The target is a bacterial Dabb family protein: MLEHIVLFRFKPETTAYTKQKIVEDLLALKGKVPSIIDISAGPNFSDRNQGYEYGLVVRFADRQGLDSYQVHPDHQHIVHDLIRPSLADILAVDYEFPN

The starting nanobody, numbered sequentially along its chain, is: QVQLVESGGGLVQAGDSLRLSCAASGRTFSIYAVAWFRQAPGKEREFVAAIRWNSDITYYADSVRGRFTISKDNAKNTVNLRMNSLKSEDTAIYYCAAVRFQLAFNPGSDDWYDYWGQGTQVTVSS

Backbone model:
Amino acid sequence: MLEHIVLFRFKPETTAYTKQKIVEDLLALKGKVPSIIDISAGPNFSDRNQGYEYGLVVRFADRQGLDSYQVHPDHQHIVHDLIRPSLADILAVDYEFPN
Amino acid sequence: QVQLVESGGGLVQAGDSLRLSCAASGRTFSIYAVAWFRQAPGKEREFVAAIRWNSDITYYADSVRGRFTISKDNAKNTVNLRMNSLKSEDTAIYYCAAVRFQLAFNPGSDDWYDYWGQGTQVTVSS
């Protein structure tokens, strides 16, 4: 099993509408990317968030599942058209764990 | 900020081998992938090969598959392109490029790459 975790820091000009659209489109990947076991995303309410306003967690069976996700056309479109233009920074965490 | 510096270009004969290096400096911890692109005079810049920074996953253009090998030297923070069986059509300026964010990317499309080197000339004479 593999957890892929991404924390997003958005540019100041990124609207609340755009942030909500990003979350909705990422969650919709569940039905489009076969390797996704589970996915969740939402606003980061932690006092210790360090400016990372949103989080994403995606679960895969293995590294091959993650690799297919990272080049999947539906994921690429969201990242290219919505996420990359809106981002100031990200922090990613990938780890494997026993089934 | 990431800086990329290419080296190893030169004049070689058809059939020869050549090794290009891309030295990365600055905030290298933010690099997700590194690629080589090339541009011949009067042509568009085209993808050659890419490697994921933290894995062995590689991508190659069909025109170089089996002849070129991309690799990373973790000790030196360099990405290398070993070019075997060089042909005159491999003559180009070779550019190193890097993707910053660990997100989806299209390895073959140059508008996905955030940082670019100055390029190194490779000339293959017949």
């Amino acid at each position: 099993m593999l957890e892929h975790i991404v924390l997003f820091r958005f540019k100041p000009e990124t609207t609340a509408y755009t942030k909500q659209k990003i979350v909705e489109d990422l969650l919709a990947l569940k039905g489009k990317v076969p390797s996704i076991i589970d996915i969740s995303a939402g606003p980061n309410f932690s006092d210790r968030n360090q400016g990372y306003e949103y989080g994403l967690v995606v679960r895969f069976a293995d590294r091959q599942g993650l690799d297919s996700y990272q080049v999947h056309p539906d994921h690429q479109h969201i990242v290219h058209d919505l996420i990359r233009p809106s981002l100031a920074d990200i922090l990613a965490v990938d780890y494997e764990f026993p089934n | 900020q990431v800086q990329l510096v290419e080296s190893g270009g030169g004049l070689v004969q058809a059939g020869d081998s050549l090794r290009l290096s891309c030295a990365a400096s600055g905030r290298t911890f933010s690099i997700y992938a590194v690629a080589w692109f090339r541009q011949a005079p009067g042509k568009e810049r085209e993808f050659v090969a890419a490697i994921r920074w933290n894995s062995d996953i590689t991508y190659y253009a069909d025109s170089v598959r089996g002849r070129f090998t991309i690799s990373k030297d973790n000790a030196k923070n360099t990405v290398n392109l070993r070019m075997n069986s060089l042909k005159s059509e491999d003559t180009a300026i070779y550019y190193c490029a890097a993707v910053r964010f660990q997100l989806a990317f299209n390895p073959g499309s140059d508008d996905w790459y955030d940082y670019w080197g100055q390029g190194t000339q490779v000339t293959v004479s017949s």

All structures and outcomes here are computed predictions, with nothing measured in a lab.

Our first mutant has methionine in place of Arg52 in the binding loop CDR2, and phenylalanine in place of Leu103 in CDR3. It ranks far lower than the start. Originally, Arg52 forms a salt bridge with target Asp67, and Leu103 rests against target Val79 and Ile90. The model cannot place the mutant reliably, so lost charge and added bulk are only possible explanations.

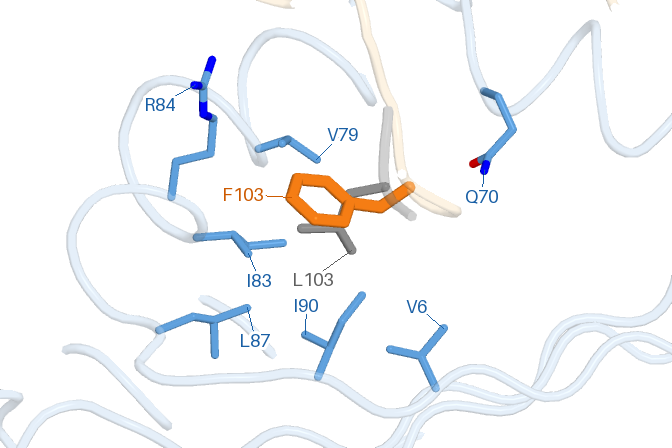
Phenylalanine in place of Leu103 near target Val79 and Ile90, with the old side chain gray, the new orange and target residues blue. In every panel, a dashed line is a polar contact in that particular model; the discussion ignores those that don't recur across predictions.

Next come threonine in place of Ile57 in CDR2 and leucine in place of Phe101 in CDR3. The modelled interface improves. Both side chains touch less: Thr57 only grazes target Asp67, and Leu101 keeps target Ile90 while giving up Leu87 and Asp89. Elsewhere, however, binder Gln102 and Asp111 gain contacts with target Arg84, so CDR3 may settle more favorably. This becomes the parent sequence.

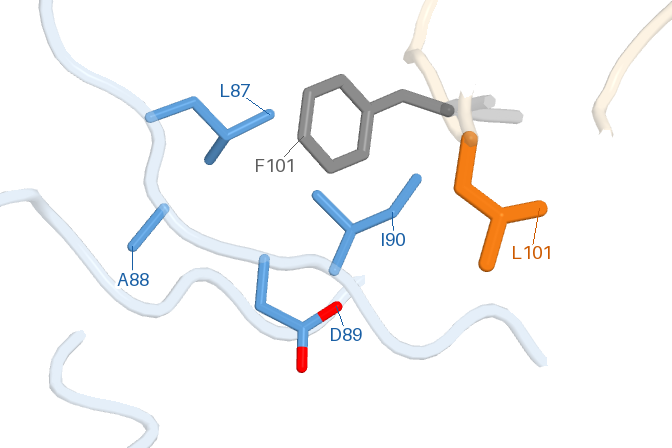
Leucine in place of Phe101, beside target Leu87, Asp89 and Ile90.

With phenylalanine in place of Leu101 and glycine in place of Ala104, both in CDR3, the nanobody is much less likely to bind, by the model. Phe101 recovers its earlier contacts, and the new ones with target Arg84 disappear. Glycine lacks the methyl group that alanine tucks against target Gln70, His75 and Val79, probably leaving a gap.

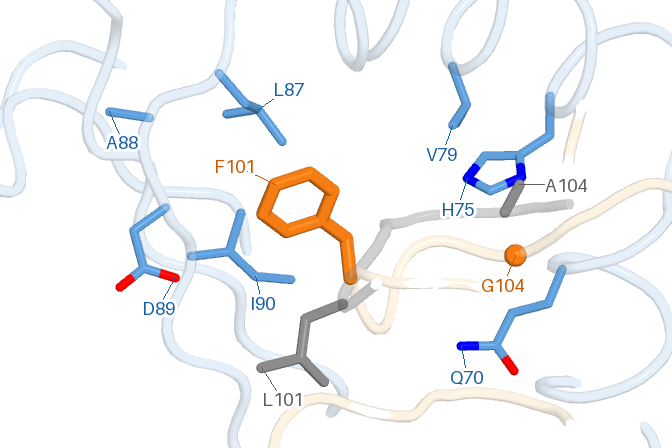
Phenylalanine in place of Leu101 and glycine in place of Ala104, with target His75, Val79 and Ile90.

Now pair glycine in place of Ala104 with tryptophan in place of Phe105, its neighbor. The modelled interface deteriorates sharply. Tryptophan preserves the backbone hydrogen bonds to target Gln70 and Gln76 and the contact with Val71, while glycine again loses alanine's snug fit.

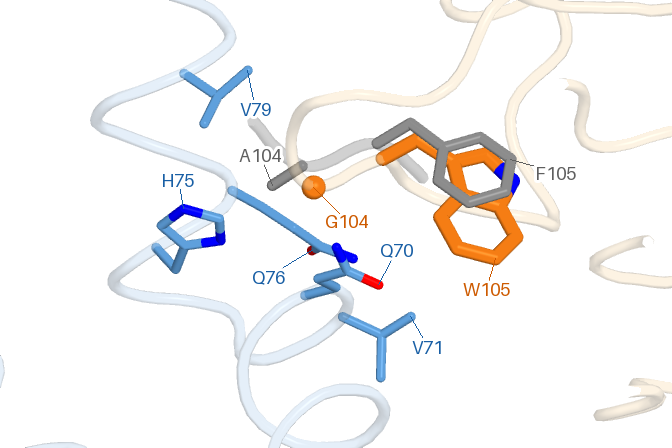
Glycine in place of Ala104 and tryptophan in place of Phe105, with target Gln70, Val71 and His75.

Also in CDR3, tyrosine in place of Arg100 and serine in place of Tyr113 are predicted to impair binding severely. Arg100 only skims target Arg84, Leu87 and Ala88, and Tyr113 has no consistent target contact. No dependable pose emerges, and the contacts don't explain why.

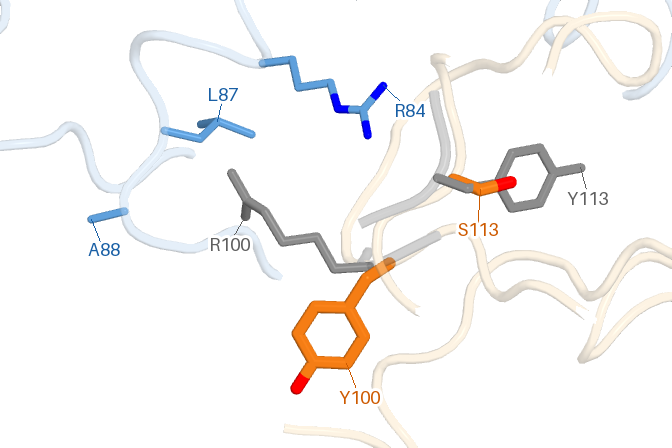
Tyrosine in place of Arg100 and serine in place of Tyr113, with target Arg84, Leu87 and Ala88.

What about phenylalanine in place of Leu101 with tryptophan in place of Phe105? This mutant ranks lower. Both positions keep their contacts, and Phe101 adds target Ala92, but binder Trp112 loses its backbone hydrogen bond to target Arg84. Each mutation fares worse when paired with Gly104, suggesting that glycine is the costliest of the three.

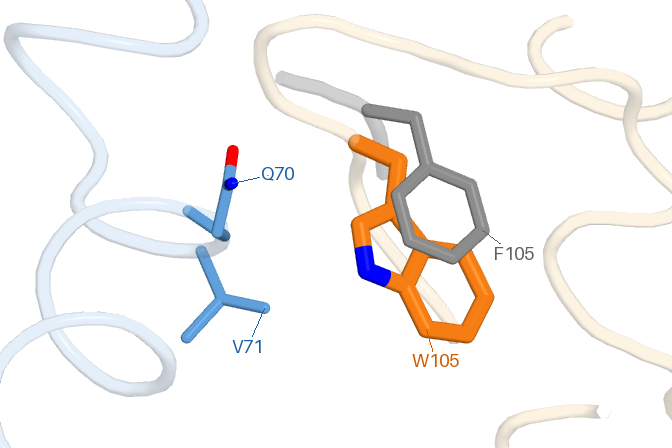
Tryptophan in place of Phe105, beside target Gln70 and Val71.

We turn to phenylalanine in place of Tyr32 in CDR1 and glutamate in place of Tyr59 in CDR2. By the model, this mutant is more likely to bind. Without the hydroxyl, Phe32 leans on target Gln70 instead of hydrogen bonding to it, while Glu59 largely gives up tyrosine's contact with target Val71. Binder Arg52 now lies against target Asp67 and hydrogen bonds to its backbone. That may explain the gain, though neither mutation is tested alone. Both enter the parent sequence.

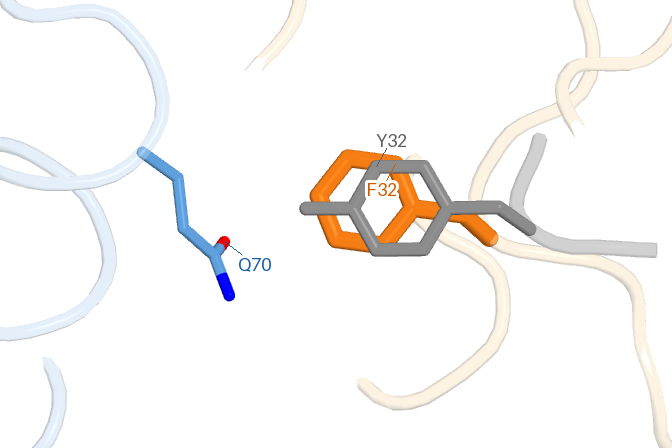
Phenylalanine in place of Tyr32, beside target Gln70.

On this background, glycine in place of Ala104 and tryptophan in place of Phe105 give a mutant that ranks far lower. Gly104 hardly reaches target Gln70, His75 and Val79, and Trp105 loses target Val71. The closer hold of binder Arg52 on target Asp67 slips too.

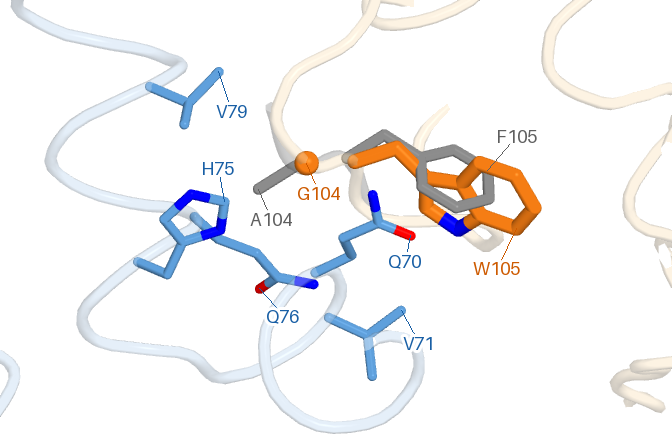
Glycine in place of Ala104 and tryptophan in place of Phe105, with target Val71, His75 and Val79.

Arginine in place of Asn54 in CDR2, together with tryptophan in place of Phe105, is predicted to impair binding. Neither residue at 54 engages the target steadily. Trp105 again loses target Val71, and binder Arg52 loosens on target Asp67, so the larger ring may fit this site less well.

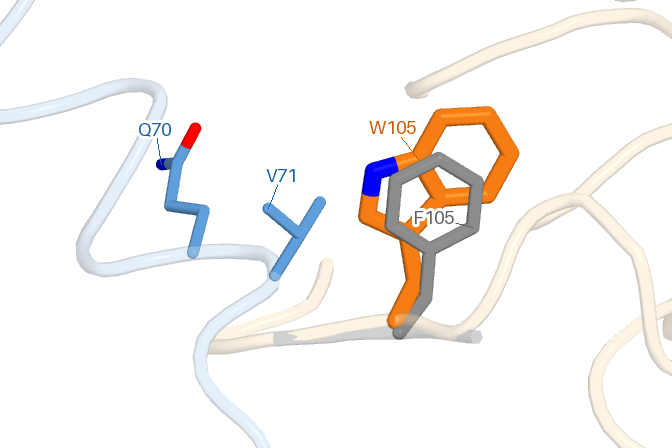
Tryptophan in place of Phe105, near target Gln70 and Val71.

Take arginine in place of Ser55 in CDR2 and leucine in place of Asp111 in CDR3. The modelled interface deteriorates greatly. Where serine only brushes the target, Arg55 touches its Leu66, forms a salt bridge with Asp67 and hydrogen bonds to Gln70. But Leu111 loses aspartate's hydrogen bonds to target His80 and Arg84, and binder Arg52 loosens again. The losses apparently outweigh the additions.

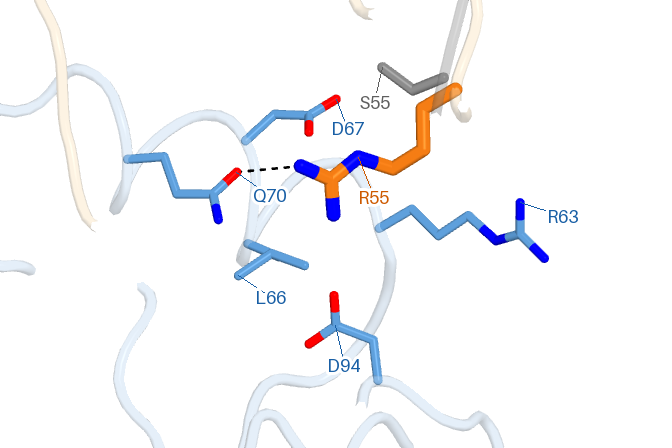
Arginine in place of Ser55, near target Leu66, Asp67 and Gln70.

With phenylalanine in place of Ala104 and leucine in place of Asn106 in CDR3, the model finds binding far less likely. In the parent sequence, Ala104 fits among target Gln70, His75 and Val79, and Asn106 meets target Gln76. The mutant's placement is uncertain, plausibly because a ring overfills alanine's space.

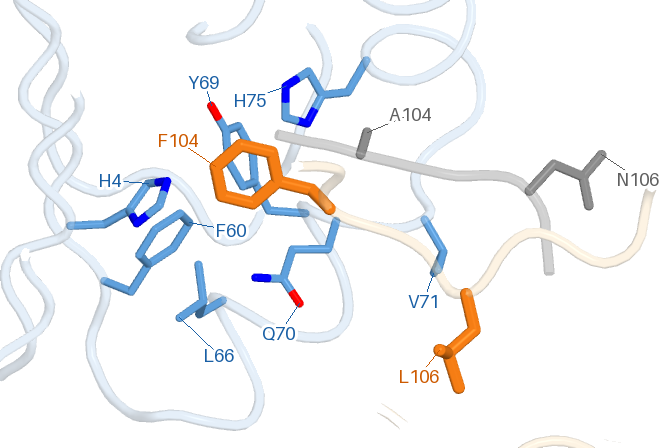
Phenylalanine in place of Ala104 and leucine in place of Asn106, overlaid on the parent's pose near target Tyr69, Gln70 and His75.

The next mutant carries histidine in place of Leu103 and asparagine in place of Phe105, and it ranks much lower. Leu103 normally sits among target Val6, Phe8, Ile83 and Ile90, with Phe105 against target Val71. Polar side chains probably suit these greasy surfaces poorly, though there is no trustworthy pose to inspect.

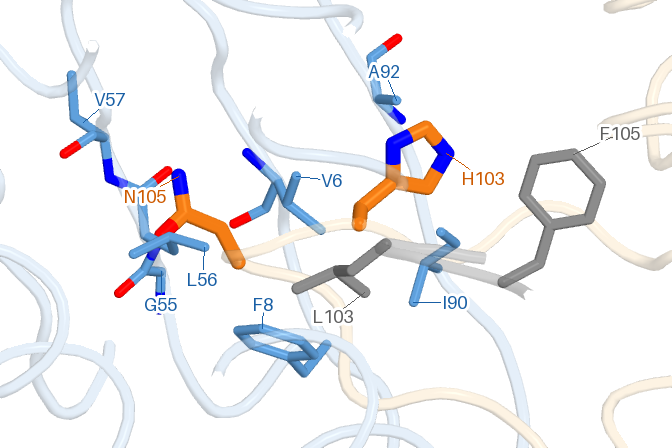
Histidine in place of Leu103 and asparagine in place of Phe105, overlaid on the parent's pose near target Val6, Phe8 and Ile90.

Back in CDR1 and CDR2, leucine in place of Phe32 and tyrosine in place of Arg52 are predicted to impair binding greatly. Leu32 still touches target Gln70. Tyr52 lies against target Asp67 and Val71 but loses arginine's salt bridge and hydrogen bonds, which seems the likelier cause.

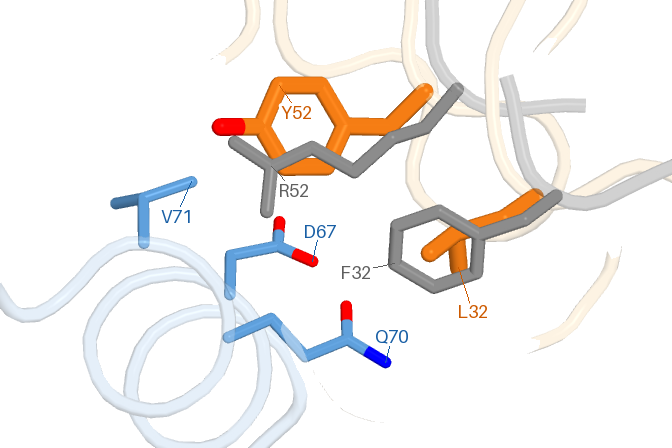
Leucine in place of Phe32 and tyrosine in place of Arg52, with target Asp67, Gln70 and Val71.

Put glycine in place of Ala104 and aspartate in place of Asn106, and the modelled interface deteriorates steeply. Asp106 keeps asparagine's contact with target Gln76, whereas Gly104 scarcely meets the surface that alanine covers. The missing methyl is again the main suspect.

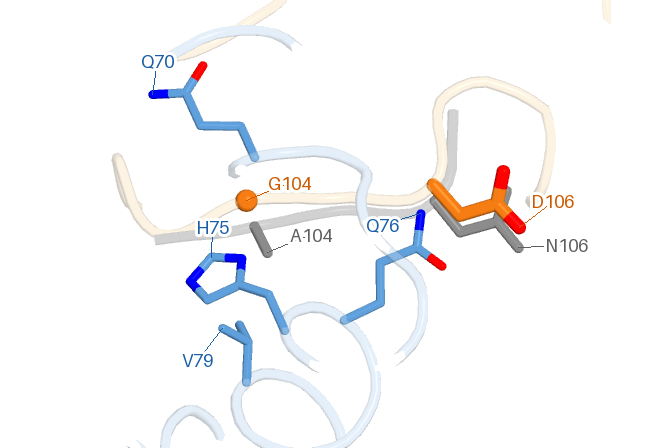
Glycine in place of Ala104 and aspartate in place of Asn106, with target His75, Gln76 and Val79.

Glycine in place of Leu103 with leucine in place of Ala104 makes binding much less likely, by the model, which finds no convincing pose. Presumably the pair empties the hydrophobic patch around target Phe8 and Ile90 while crowding the space beside target His75.

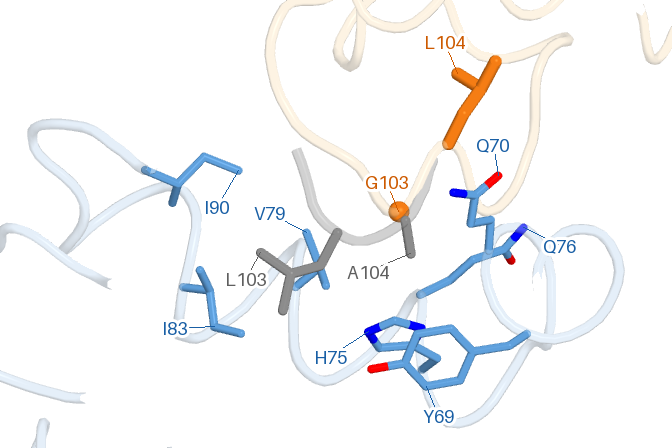
Glycine in place of Leu103 and leucine in place of Ala104, overlaid on the parent's pose near target His75, Ile83 and Ile90.

Consider lysine in place of Arg100 and tyrosine in place of Leu103. This mutant ranks far lower. Neither residue at 100 holds a target contact. Tyr103 keeps leucine's partners and adds target Leu56, His75, Val79 and Leu87, but binder Gln102 and Asp114 let go of target Arg84, costing a salt bridge. The bigger, more polar side chain may displace the loop.

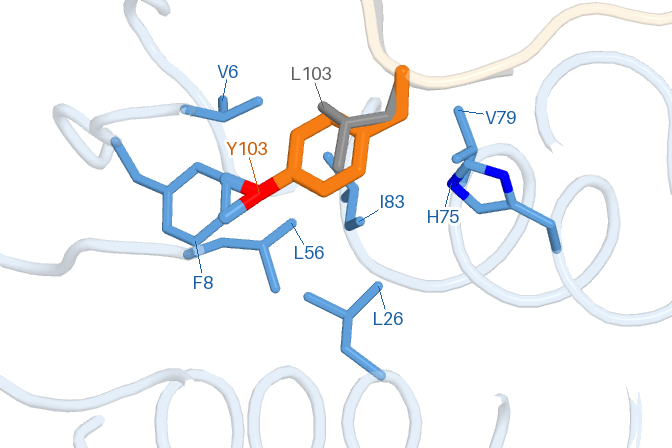
Tyrosine in place of Leu103, among target Val6, Phe8, Leu56 and Ile83.

The best design overall is therefore the seventh mutant, with phenylalanine in place of Tyr32, threonine in place of Ile57, glutamate in place of Tyr59 and leucine in place of Phe101. It ranks far higher than the start, and the model is moderately confident of its interface.

Its sequence is: QVQLVESGGGLVQAGDSLRLSCAASGRTFSIFAVAWFRQAPGKEREFVAAIRWNSDTTEYADSVRGRFTISKDNAKNTVNLRMNSLKSEDTAIYYCAAVRLQLAFNPGSDDWYDYWGQGTQVTVSS

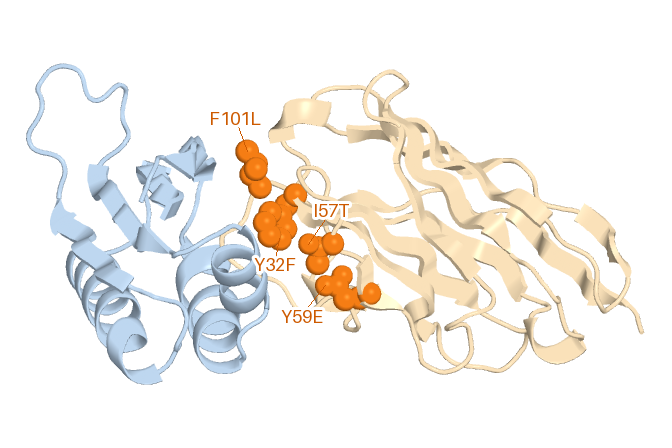
The whole final complex, with the target pale blue, the binder pale orange and side chains that differ from the start as orange spheres.

So what does this target want? The mutations all come in pairs, so preferences at single positions are inferences. In CDR3, the predictions favor leucine at 103 for the target's hydrophobic patch, a small alanine at 104, and phenylalanine at 105 against target Val71. Around these, they favor complementary charges: binder Arg52 for target Asp67, and binder Asp111 and Asp114, alongside Trp112, for the target's His80 and Arg84 region. They also favor the smaller side chains introduced together, Thr57 with Leu101 and Phe32 with Glu59.

The predictions argue against glycine or bulk at 104, glycine or rings at 103, tryptophan or asparagine at 105, and removing the charge at 52 or 111. In these models, extra contacts do not pay when they come at the expense of the existing hold on target Asp67 or Arg84.